# An antibody Fv against CutA, side chain by side chain

The target is the protein CutA from Aphidini aphids, and the sequence used here may be one domain of it. Its site is a mixture of helices and loops that presents charged, polar and hydrophobic side chains.

Target sequence: MYKCGIHSIVHVTAPSIEFAKSLARGIITKDLAACVNLIPNVTSIYKWKGEVTEDSEILMIIKTRTSRIEDLTNYVKSAHPYEVCEVISTKIENGNIPYLKWISECVPETSEDLVIDANKTDLSETKK

Starting Fv: VH: EVQLVESGGGLVQPGGSLKLSCAASGFTFSSDQMNWVRQAPGKGLEWVARIELKTYKYDTYYADSVKDRFTISRDDSKNTAYLQMNNLKTEDTAVYYCARHDITSNAKVFYWGQGTLVTVSS VL: QTVVTQEPSLTVSPGGTVTLTCGSSTGPVADGYSVNWVQQKPGQAPRGLIGSVNYLASGTPARFSGSLLGGKAALTLSGVQPEDEAEYYCLLGGVESAVFGGGTKLTVL

The predicted pose of the binder on its target:
Amino acid sequence: MYKCGIHSIVHVTAPSIEFAKSLARGIITKDLAACVNLIPNVTSIYKWKGEVTEDSEILMIIKTRTSRIEDLTNYVKSAHPYEVCEVISTKIENGNIPYLKWISECVPETSEDLVIDANKTDLSETKK
Amino acid sequence: EVQLVESGGGLVQPGGSLKLSCAASGFTFSSDQMNWVRQAPGKGLEWVARIELKTYKYDTYYADSVKDRFTISRDDSKNTAYLQMNNLKTEDTAVYYCARHDITSNAKVFYWGQGTLVTVSS
Amino acid sequence: QTVVTQEPSLTVSPGGTVTLTCGSSTGPVADGYSVNWVQQKPGQAPRGLIGSVNYLASGTPARFSGSLLGGKAALTLSGVQPEDEAEYYCLLGGVESAVFGGGTKLTVL
Repeated sequence: MYKCGIHSIVHVTAPSIEFAKSLARGIITKDLAACVNLIPNVTSIYKWKGEVTEDSEILMIIKTRTSRIEDLTNYVKSAHPYEVCEVISTKIENGNIPYLKWISECVPETSEDLVIDANKTDLSETKK
Repeated sequence: EVQLVESGGGLVQPGGSLKLSCAASGFTFSSDQMNWVRQAPGKGLEWVARIELKTYKYDTYYADSVKDRFTISRDDSKNTAYLQMNNLKTEDTAVYYCARHDITSNAKVFYWGQGTLVTVSS
Repeated sequence: QTVVTQEPSLTVSPGGTVTLTCGSSTGPVADGYSVNWVQQKPGQAPRGLIGSVNYLASGTPARFSGSLLGGKAALTLSGVQPEDEAEYYCLLGGVESAVFGGGTKLTVL
């Protein structure tokens, strides 16, 4: 039985397609998500400092493990040119089980698992 | 007190190798990106390399001028970053600074060591 | 590869106002770069002044401010003091790289 909420969808807005692609590659290569969709030509309309503002942006839709959202959010914040960037998420309640299992295969549950794999050639590899 | 102390600089012939160290104290080393930046005599600053946190698989990035010759690494248990420099050229002569990028703050400011001089000449 | 351009030198009188700029060869700075400003005085290590475009580092005097202006990053000094005479570098950080500008030598006369 699939437990609701093990996986999440994360939204990130980016200022350009070149930045969005670069950030998406970083997210994927760091095993922070299984997939990033890039939706161009998004018009964002919002209030900023008392004025209605309109921007052209890229929407990034990111599929990942809920347990990795903090790591993903901090990565995006470290790379994003804006101080206040949109990184918001929602839990996935259900879906195609093989696809959801694939997300888990792409994204380890903890950053410690990633470091262990990255350190296979570490000088301290034998310290167990 | 936050400190970054570079060491391992010196005189080396072209084609030689040298390994720089950056000893860190007074902050949580494992939570910050570490960088090397160099400055040739009488010239400006040049970014050389960056290494990510453990969380981000210790991924590394390099300036084109040093790619495939230099390797940045870190040992979080020793609070130390390293720069292995191979096949050194005279244009690599510079003061090498270790720089901490505090990615946990809103400012994300760089903090700098005092630098160590590398001279590559015959 | 990305070239980051700064004014080579600027002169300002004590108490005056000056703005240093930082532009990217790849397009408007806001399209994909984080911005840091770094001060270096002769014979000294660099010192971080401003990060994330406009956030003052601890110990940076309030007369310094950062902004985006006409597709470039900008560092403005209002009420310049003699001790502000230094070389100022901008650093444009991308996801996989970072590039310093050539630096601006600020002279206070």

Nothing here has been measured: both structures and outcomes are computed predictions. H: marks the binder's heavy chain, L: marks its light chain, and residues without a prefix belong to the target. Numbering runs sequentially along each chain, with no antibody scheme applied.

## The light-chain loops

Is binding lost with L:G93->V, in CDR-L3?

Result: No, a gain is predicted. Neither residue makes a lasting contact with the target, so contacts do not explain it. Valine may restrict a loop that glycine leaves flexible. The mutation is carried forward.

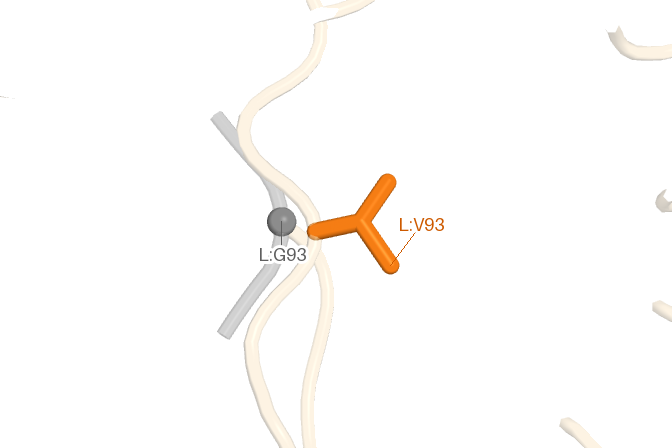
L:G93->V, with the old side chain gray and the new one orange; target residues, blue in close-ups, are too distant to appear here. In every panel, a dashed line is a polar contact in that particular model; the description keeps to bonds found in a majority of the models.

Claim: H:K54->F + L:Y33->D, in CDR-H2 and CDR-L1, binds better than the best design so far. Agree or disagree?

Result: Disagree; it is predicted to bind far worse. Beforehand, H:K54 has no steady partner and L:Y33 only grazes P81. The variant cannot be placed reliably, and those sparse contacts explain little. Either mutation could be responsible, and both are dropped.

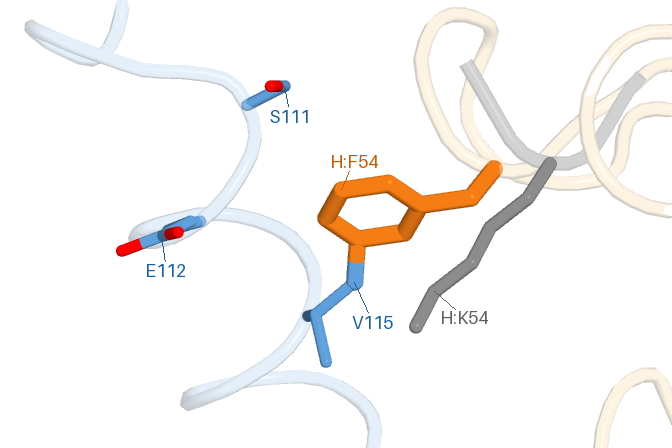
H:K54->F with target residues S111, E112 and V115.

## The heavy chain against the helices

Is the H:Y56->H variant, in CDR-H2, a stronger binder than the best design so far?

Result: No, far weaker in the prediction. Tyrosine lies against K30, L32, D71 and Y75 and hydrogen-bonds to the backbone of D71 and Y75. With histidine, no dependable pose emerges. Its smaller ring probably cannot both fill that space and reach the backbone, so tyrosine stays.

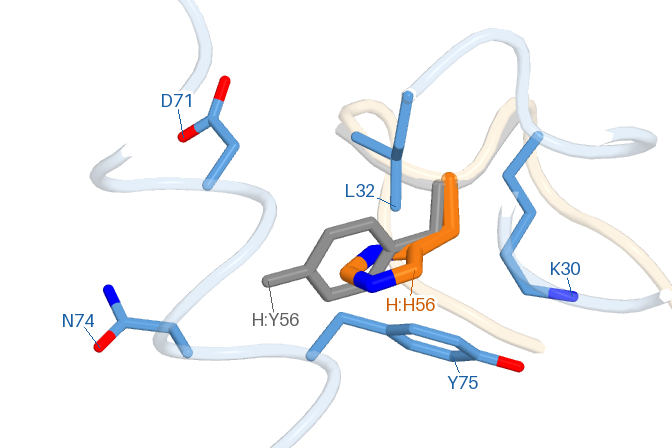
H:Y56->H laid onto the earlier pose, among K30, L32, D71, N74 and Y75.

Give a verdict on H:I103->H, in CDR-H3: tighter, looser, or the same binding?

Result: Looser, as modelled. Both side chains rest against S78, so the contact alone does not account for the decline. A branched hydrocarbon may fit there better than a flat, polar ring. Isoleucine stays.

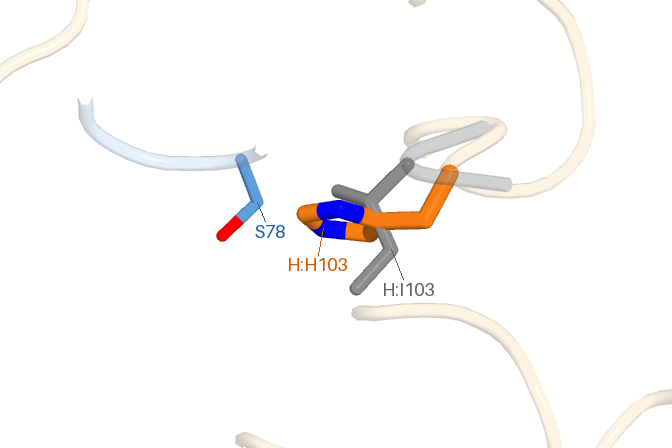
H:I103->H beside target S78.

Is binding lost with H:Y56->N?

Result: Yes, predicted binding declines sharply, and the model finds no convincing placement. Asparagine can form hydrogen bonds, but it lacks the long, broad side chain that tyrosine sets against L32 and Y75. As with histidine, lost size and reach are the likely cost, and the mutation is discarded.

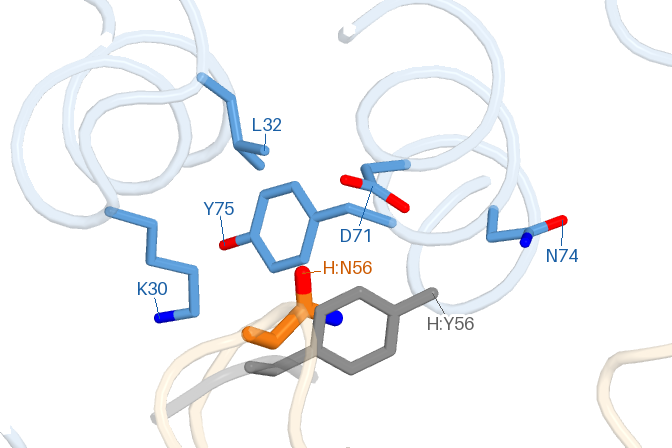
H:Y56->N with K30, L32, D71, N74 and Y75.

Claim: H:E52->D, in CDR-H2, improves on the best design so far. Agree or disagree?

Result: Disagree; computed binding is about equal. Glutamate leans against K30, whereas the shorter aspartate forms a salt bridge with it and the pose shifts. A new ion pair need not bring a net benefit, perhaps because both charges must shed water. Glutamate is retained.

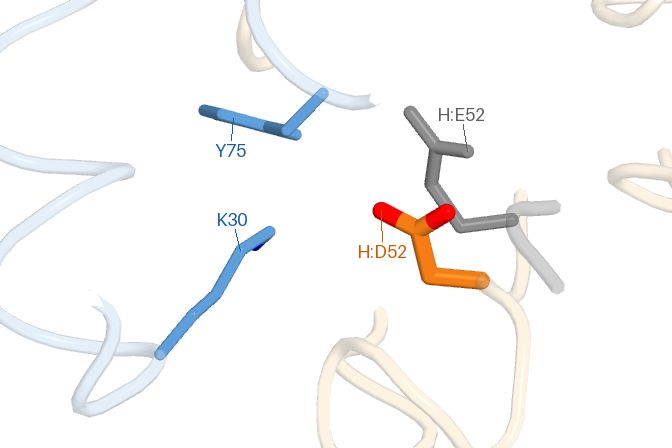
H:E52->D with target K30 and Y75.

## The light chain near E83 and S16

Is the L:N54->S variant, in CDR-L2, a stronger binder than the best design so far?

Result: Yes, it is predicted to be stronger. Asparagine only brushes E83, while serine hydrogen-bonds to it. The compact side chain plausibly puts its hydroxyl at a better distance from this acidic residue. The mutation is kept alongside L:G93->V.

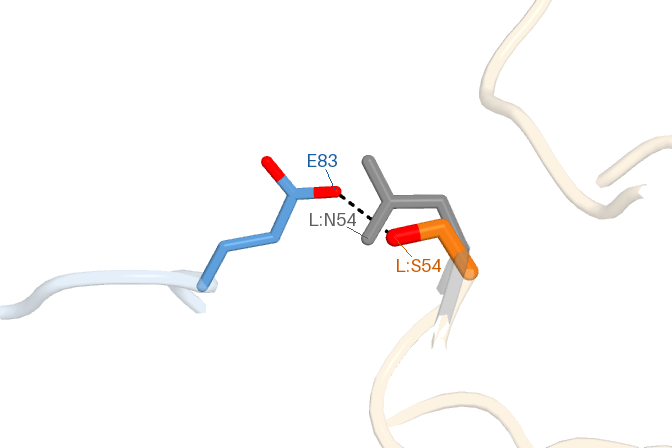
L:N54->S beside target E83.

Give a verdict on L:D31->L, in CDR-L1: tighter, looser, or the same?

Result: The same, by prediction. The backbone hydrogen bond to S16 survives, while packing moves from S16 to P15, a reasonable neighbour for leucine. The pose also shifts: H:K19 pairs with D122, H:K57 meets L114, and H:Y58 meets I116. These additions bring no clear advantage, so aspartate stays.

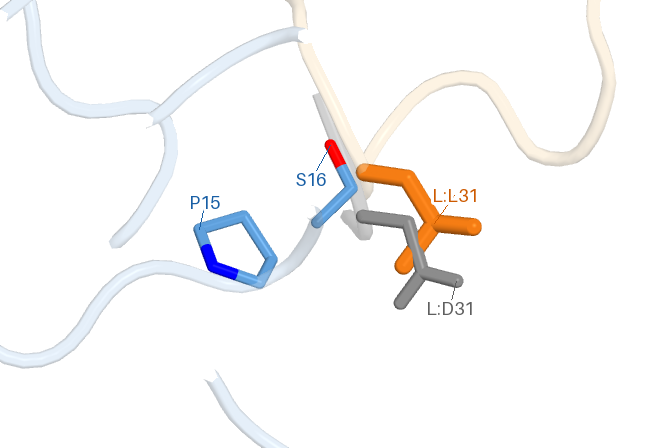
L:D31->L with target P15 and S16.

## CDR-H3 at S78

Is binding lost with H:I103->K?

Result: Yes, modelled binding falls steeply. Isoleucine sits against S78, but the lysine variant has no trustworthy pose. Burying a charge may be costly here, and together with histidine this suggests a preference for a nonpolar side chain. Lysine is rejected.

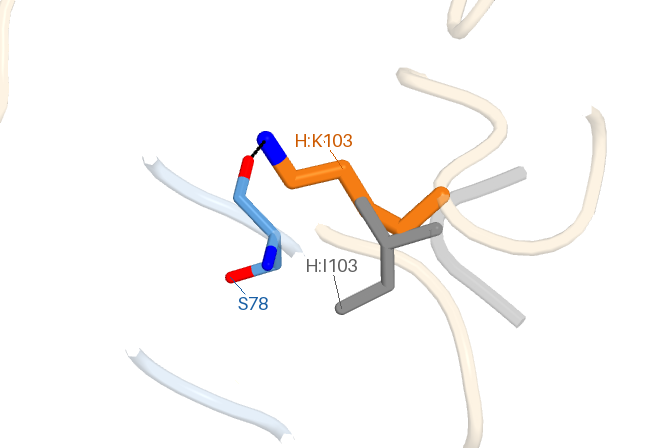
H:I103->K beside target S78.

## CDR-H2 around K30 and D31

Claim: H:Y56->N + H:D59->E binds better than the best design so far. Agree or disagree?

Result: Disagree; expected binding is far worse, and the complex is too uncertain to read. The pair removes tyrosine's ring and lengthens the acid that forms a salt bridge with K30. Since H:Y56->N is already very damaging alone, we cannot judge H:D59->E. Neither is kept.

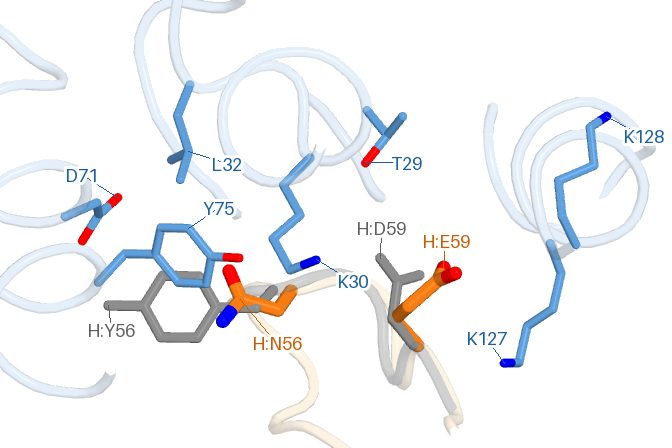
H:Y56->N + H:D59->E laid onto the earlier pose, with target residues including K30, L32, D71 and Y75.

Is the H:K57->Y + H:D59->W variant a stronger binder than the best design so far?

Result: No, it is computed to be much weaker, with no reliable placement. Both original residues touch K30, and their charges complement the target: H:K57 pairs with D31 and H:D59 with K30. Bulky neutral rings can supply neither salt bridge, which may explain the loss, though their shares cannot be separated. Both are dropped.

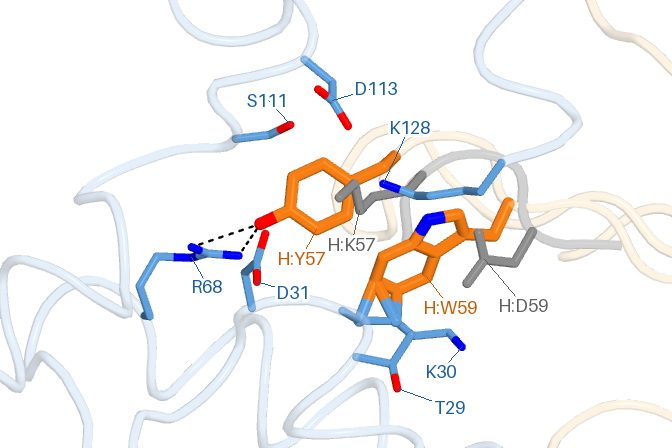
H:K57->Y + H:D59->W with target residues including T29, K30 and D31.

Give a verdict on H:D59->R: tighter, looser, or the same?

Result: Far looser, in the prediction. Aspartate nestles against K30 and balances its charge, whereas arginine would bring a larger, positive group to the same place. Repulsion or crowding is a reasonable inference, although the variant's pose is too doubtful to show it. Aspartate stays.

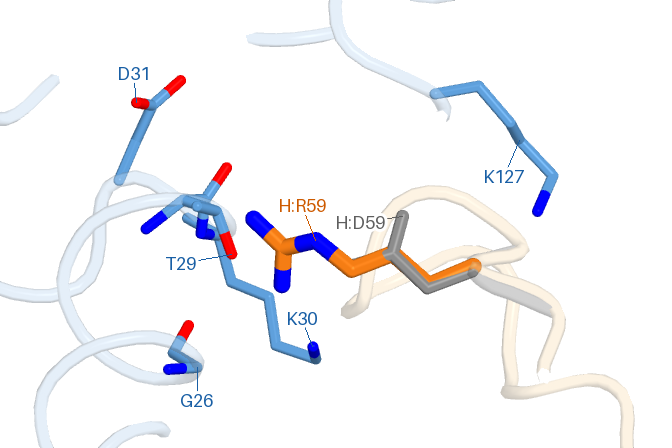
H:D59->R laid onto the earlier pose, near G26, T29, K30, D31 and K127.

Is binding lost with H:K57->F + L:E96->N?

Result: Yes, a large decline is predicted, and no credible pose remains. Phenylalanine cannot reproduce lysine's salt bridge to D31. L:E96, in CDR-L3, only skims S22 and R25, which makes the heavy-chain mutation the likelier cause without isolating it. Both are set aside.

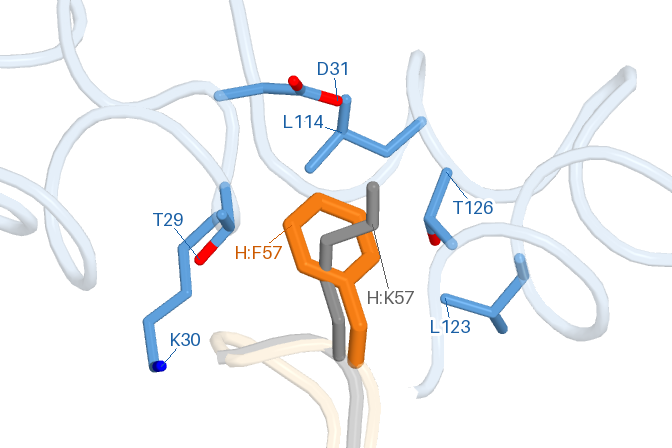
H:K57->F laid onto the earlier pose, with target residues including K30, D31 and L114.

Claim: H:K57->W alone makes a better binder than the best design so far. Agree or disagree?

Result: Disagree; modelled binding is far worse. Tryptophan presses against K30, S111 and L114 and hydrogen-bonds to the K30 backbone, but the salt bridge to D31 is gone. Extra surface appears to be a poor exchange for that charge pair, consistent with the other designs carrying a ring here. Lysine stays.

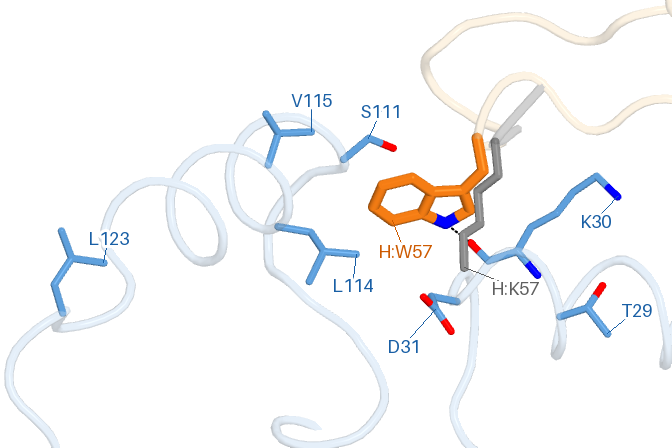
H:K57->W with target residues including K30, D31, S111 and L114.

## The stretch from S78 to E83

Is the H:Q33->F + L:A30->G variant, in CDR-H1 and CDR-L1, a stronger binder than the best design so far?

Result: Yes, far stronger by prediction. Glutamine hardly reaches S78, while phenylalanine settles against it. On the light chain, alanine grazes P15, P81 and Y82, and glycine grazes only P15 and P81. Elsewhere, H:E52 gains a salt bridge to K30, H:K54 gains one to E112, and H:T55 adds a backbone hydrogen bond to R68. The ring may fill a gap while glycine lets its loop adjust, but neither can be credited alone. Both are carried forward.

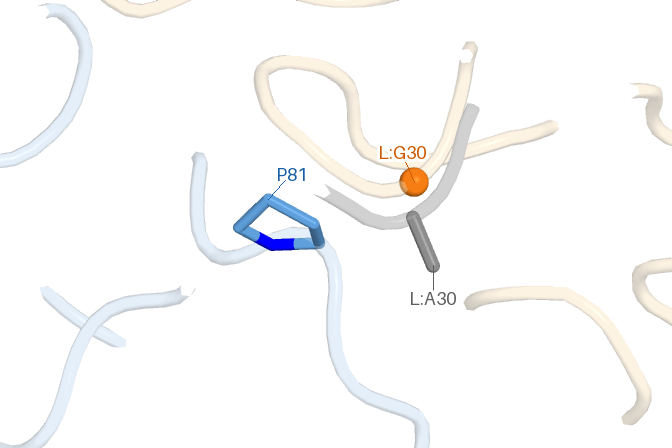
L:A30->G beside target P81.

Give a verdict on L:Y55->K, in CDR-L2: tighter, looser, or the same?

Result: About the same, as computed. Lysine keeps the hydrogen bond to the E83 backbone and loses tyrosine's packing against that residue, without forming a salt bridge. The ring seems dispensable here, but with no gain, tyrosine stays.

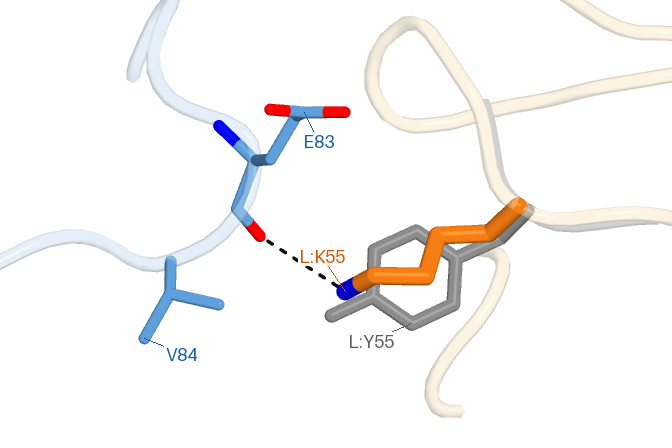
L:Y55->K with target E83 and V84.

## The interface as a whole

The best design overall carries H:Q33->F + L:A30->G + L:N54->S + L:G93->V. It is predicted to bind far better than the start, with a confidently modelled interface.

Final Fv: VH: EVQLVESGGGLVQPGGSLKLSCAASGFTFSSDFMNWVRQAPGKGLEWVARIELKTYKYDTYYADSVKDRFTISRDDSKNTAYLQMNNLKTEDTAVYYCARHDITSNAKVFYWGQGTLVTVSS VL: QTVVTQEPSLTVSPGGTVTLTCGSSTGPVGDGYSVNWVQQKPGQAPRGLIGSVSYLASGTPARFSGSLLGGKAALTLSGVQPEDEAEYYCLLVGVESAVFGGGTKLTVL

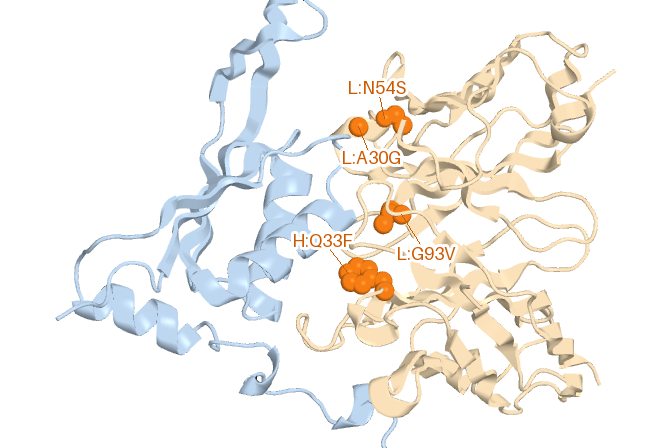
The final complex, with the target pale blue, the binder pale orange, and side chains that differ from the start as orange spheres.

What, then, does CutA want from a binder? The predictions favor a CDR-H2 fitted around K30: tyrosine at H:56 to pack and reach the helix backbone, lysine at H:57 facing D31, and aspartate at H:59 facing K30. Either acid serves at H:52.

Near S78, they favor nonpolar packing, from isoleucine at H:103 and from phenylalanine at H:33, the latter tested only together with glycine at L:30. On the light chain, they favor serine at L:54 to hydrogen-bond with E83 and valine at L:93, while L:31 tolerates leucine and L:55 tolerates lysine.

The predictions argue against smaller polar residues at H:56, aromatic rings at H:57, a reversed charge at H:59, and histidine or lysine at H:103.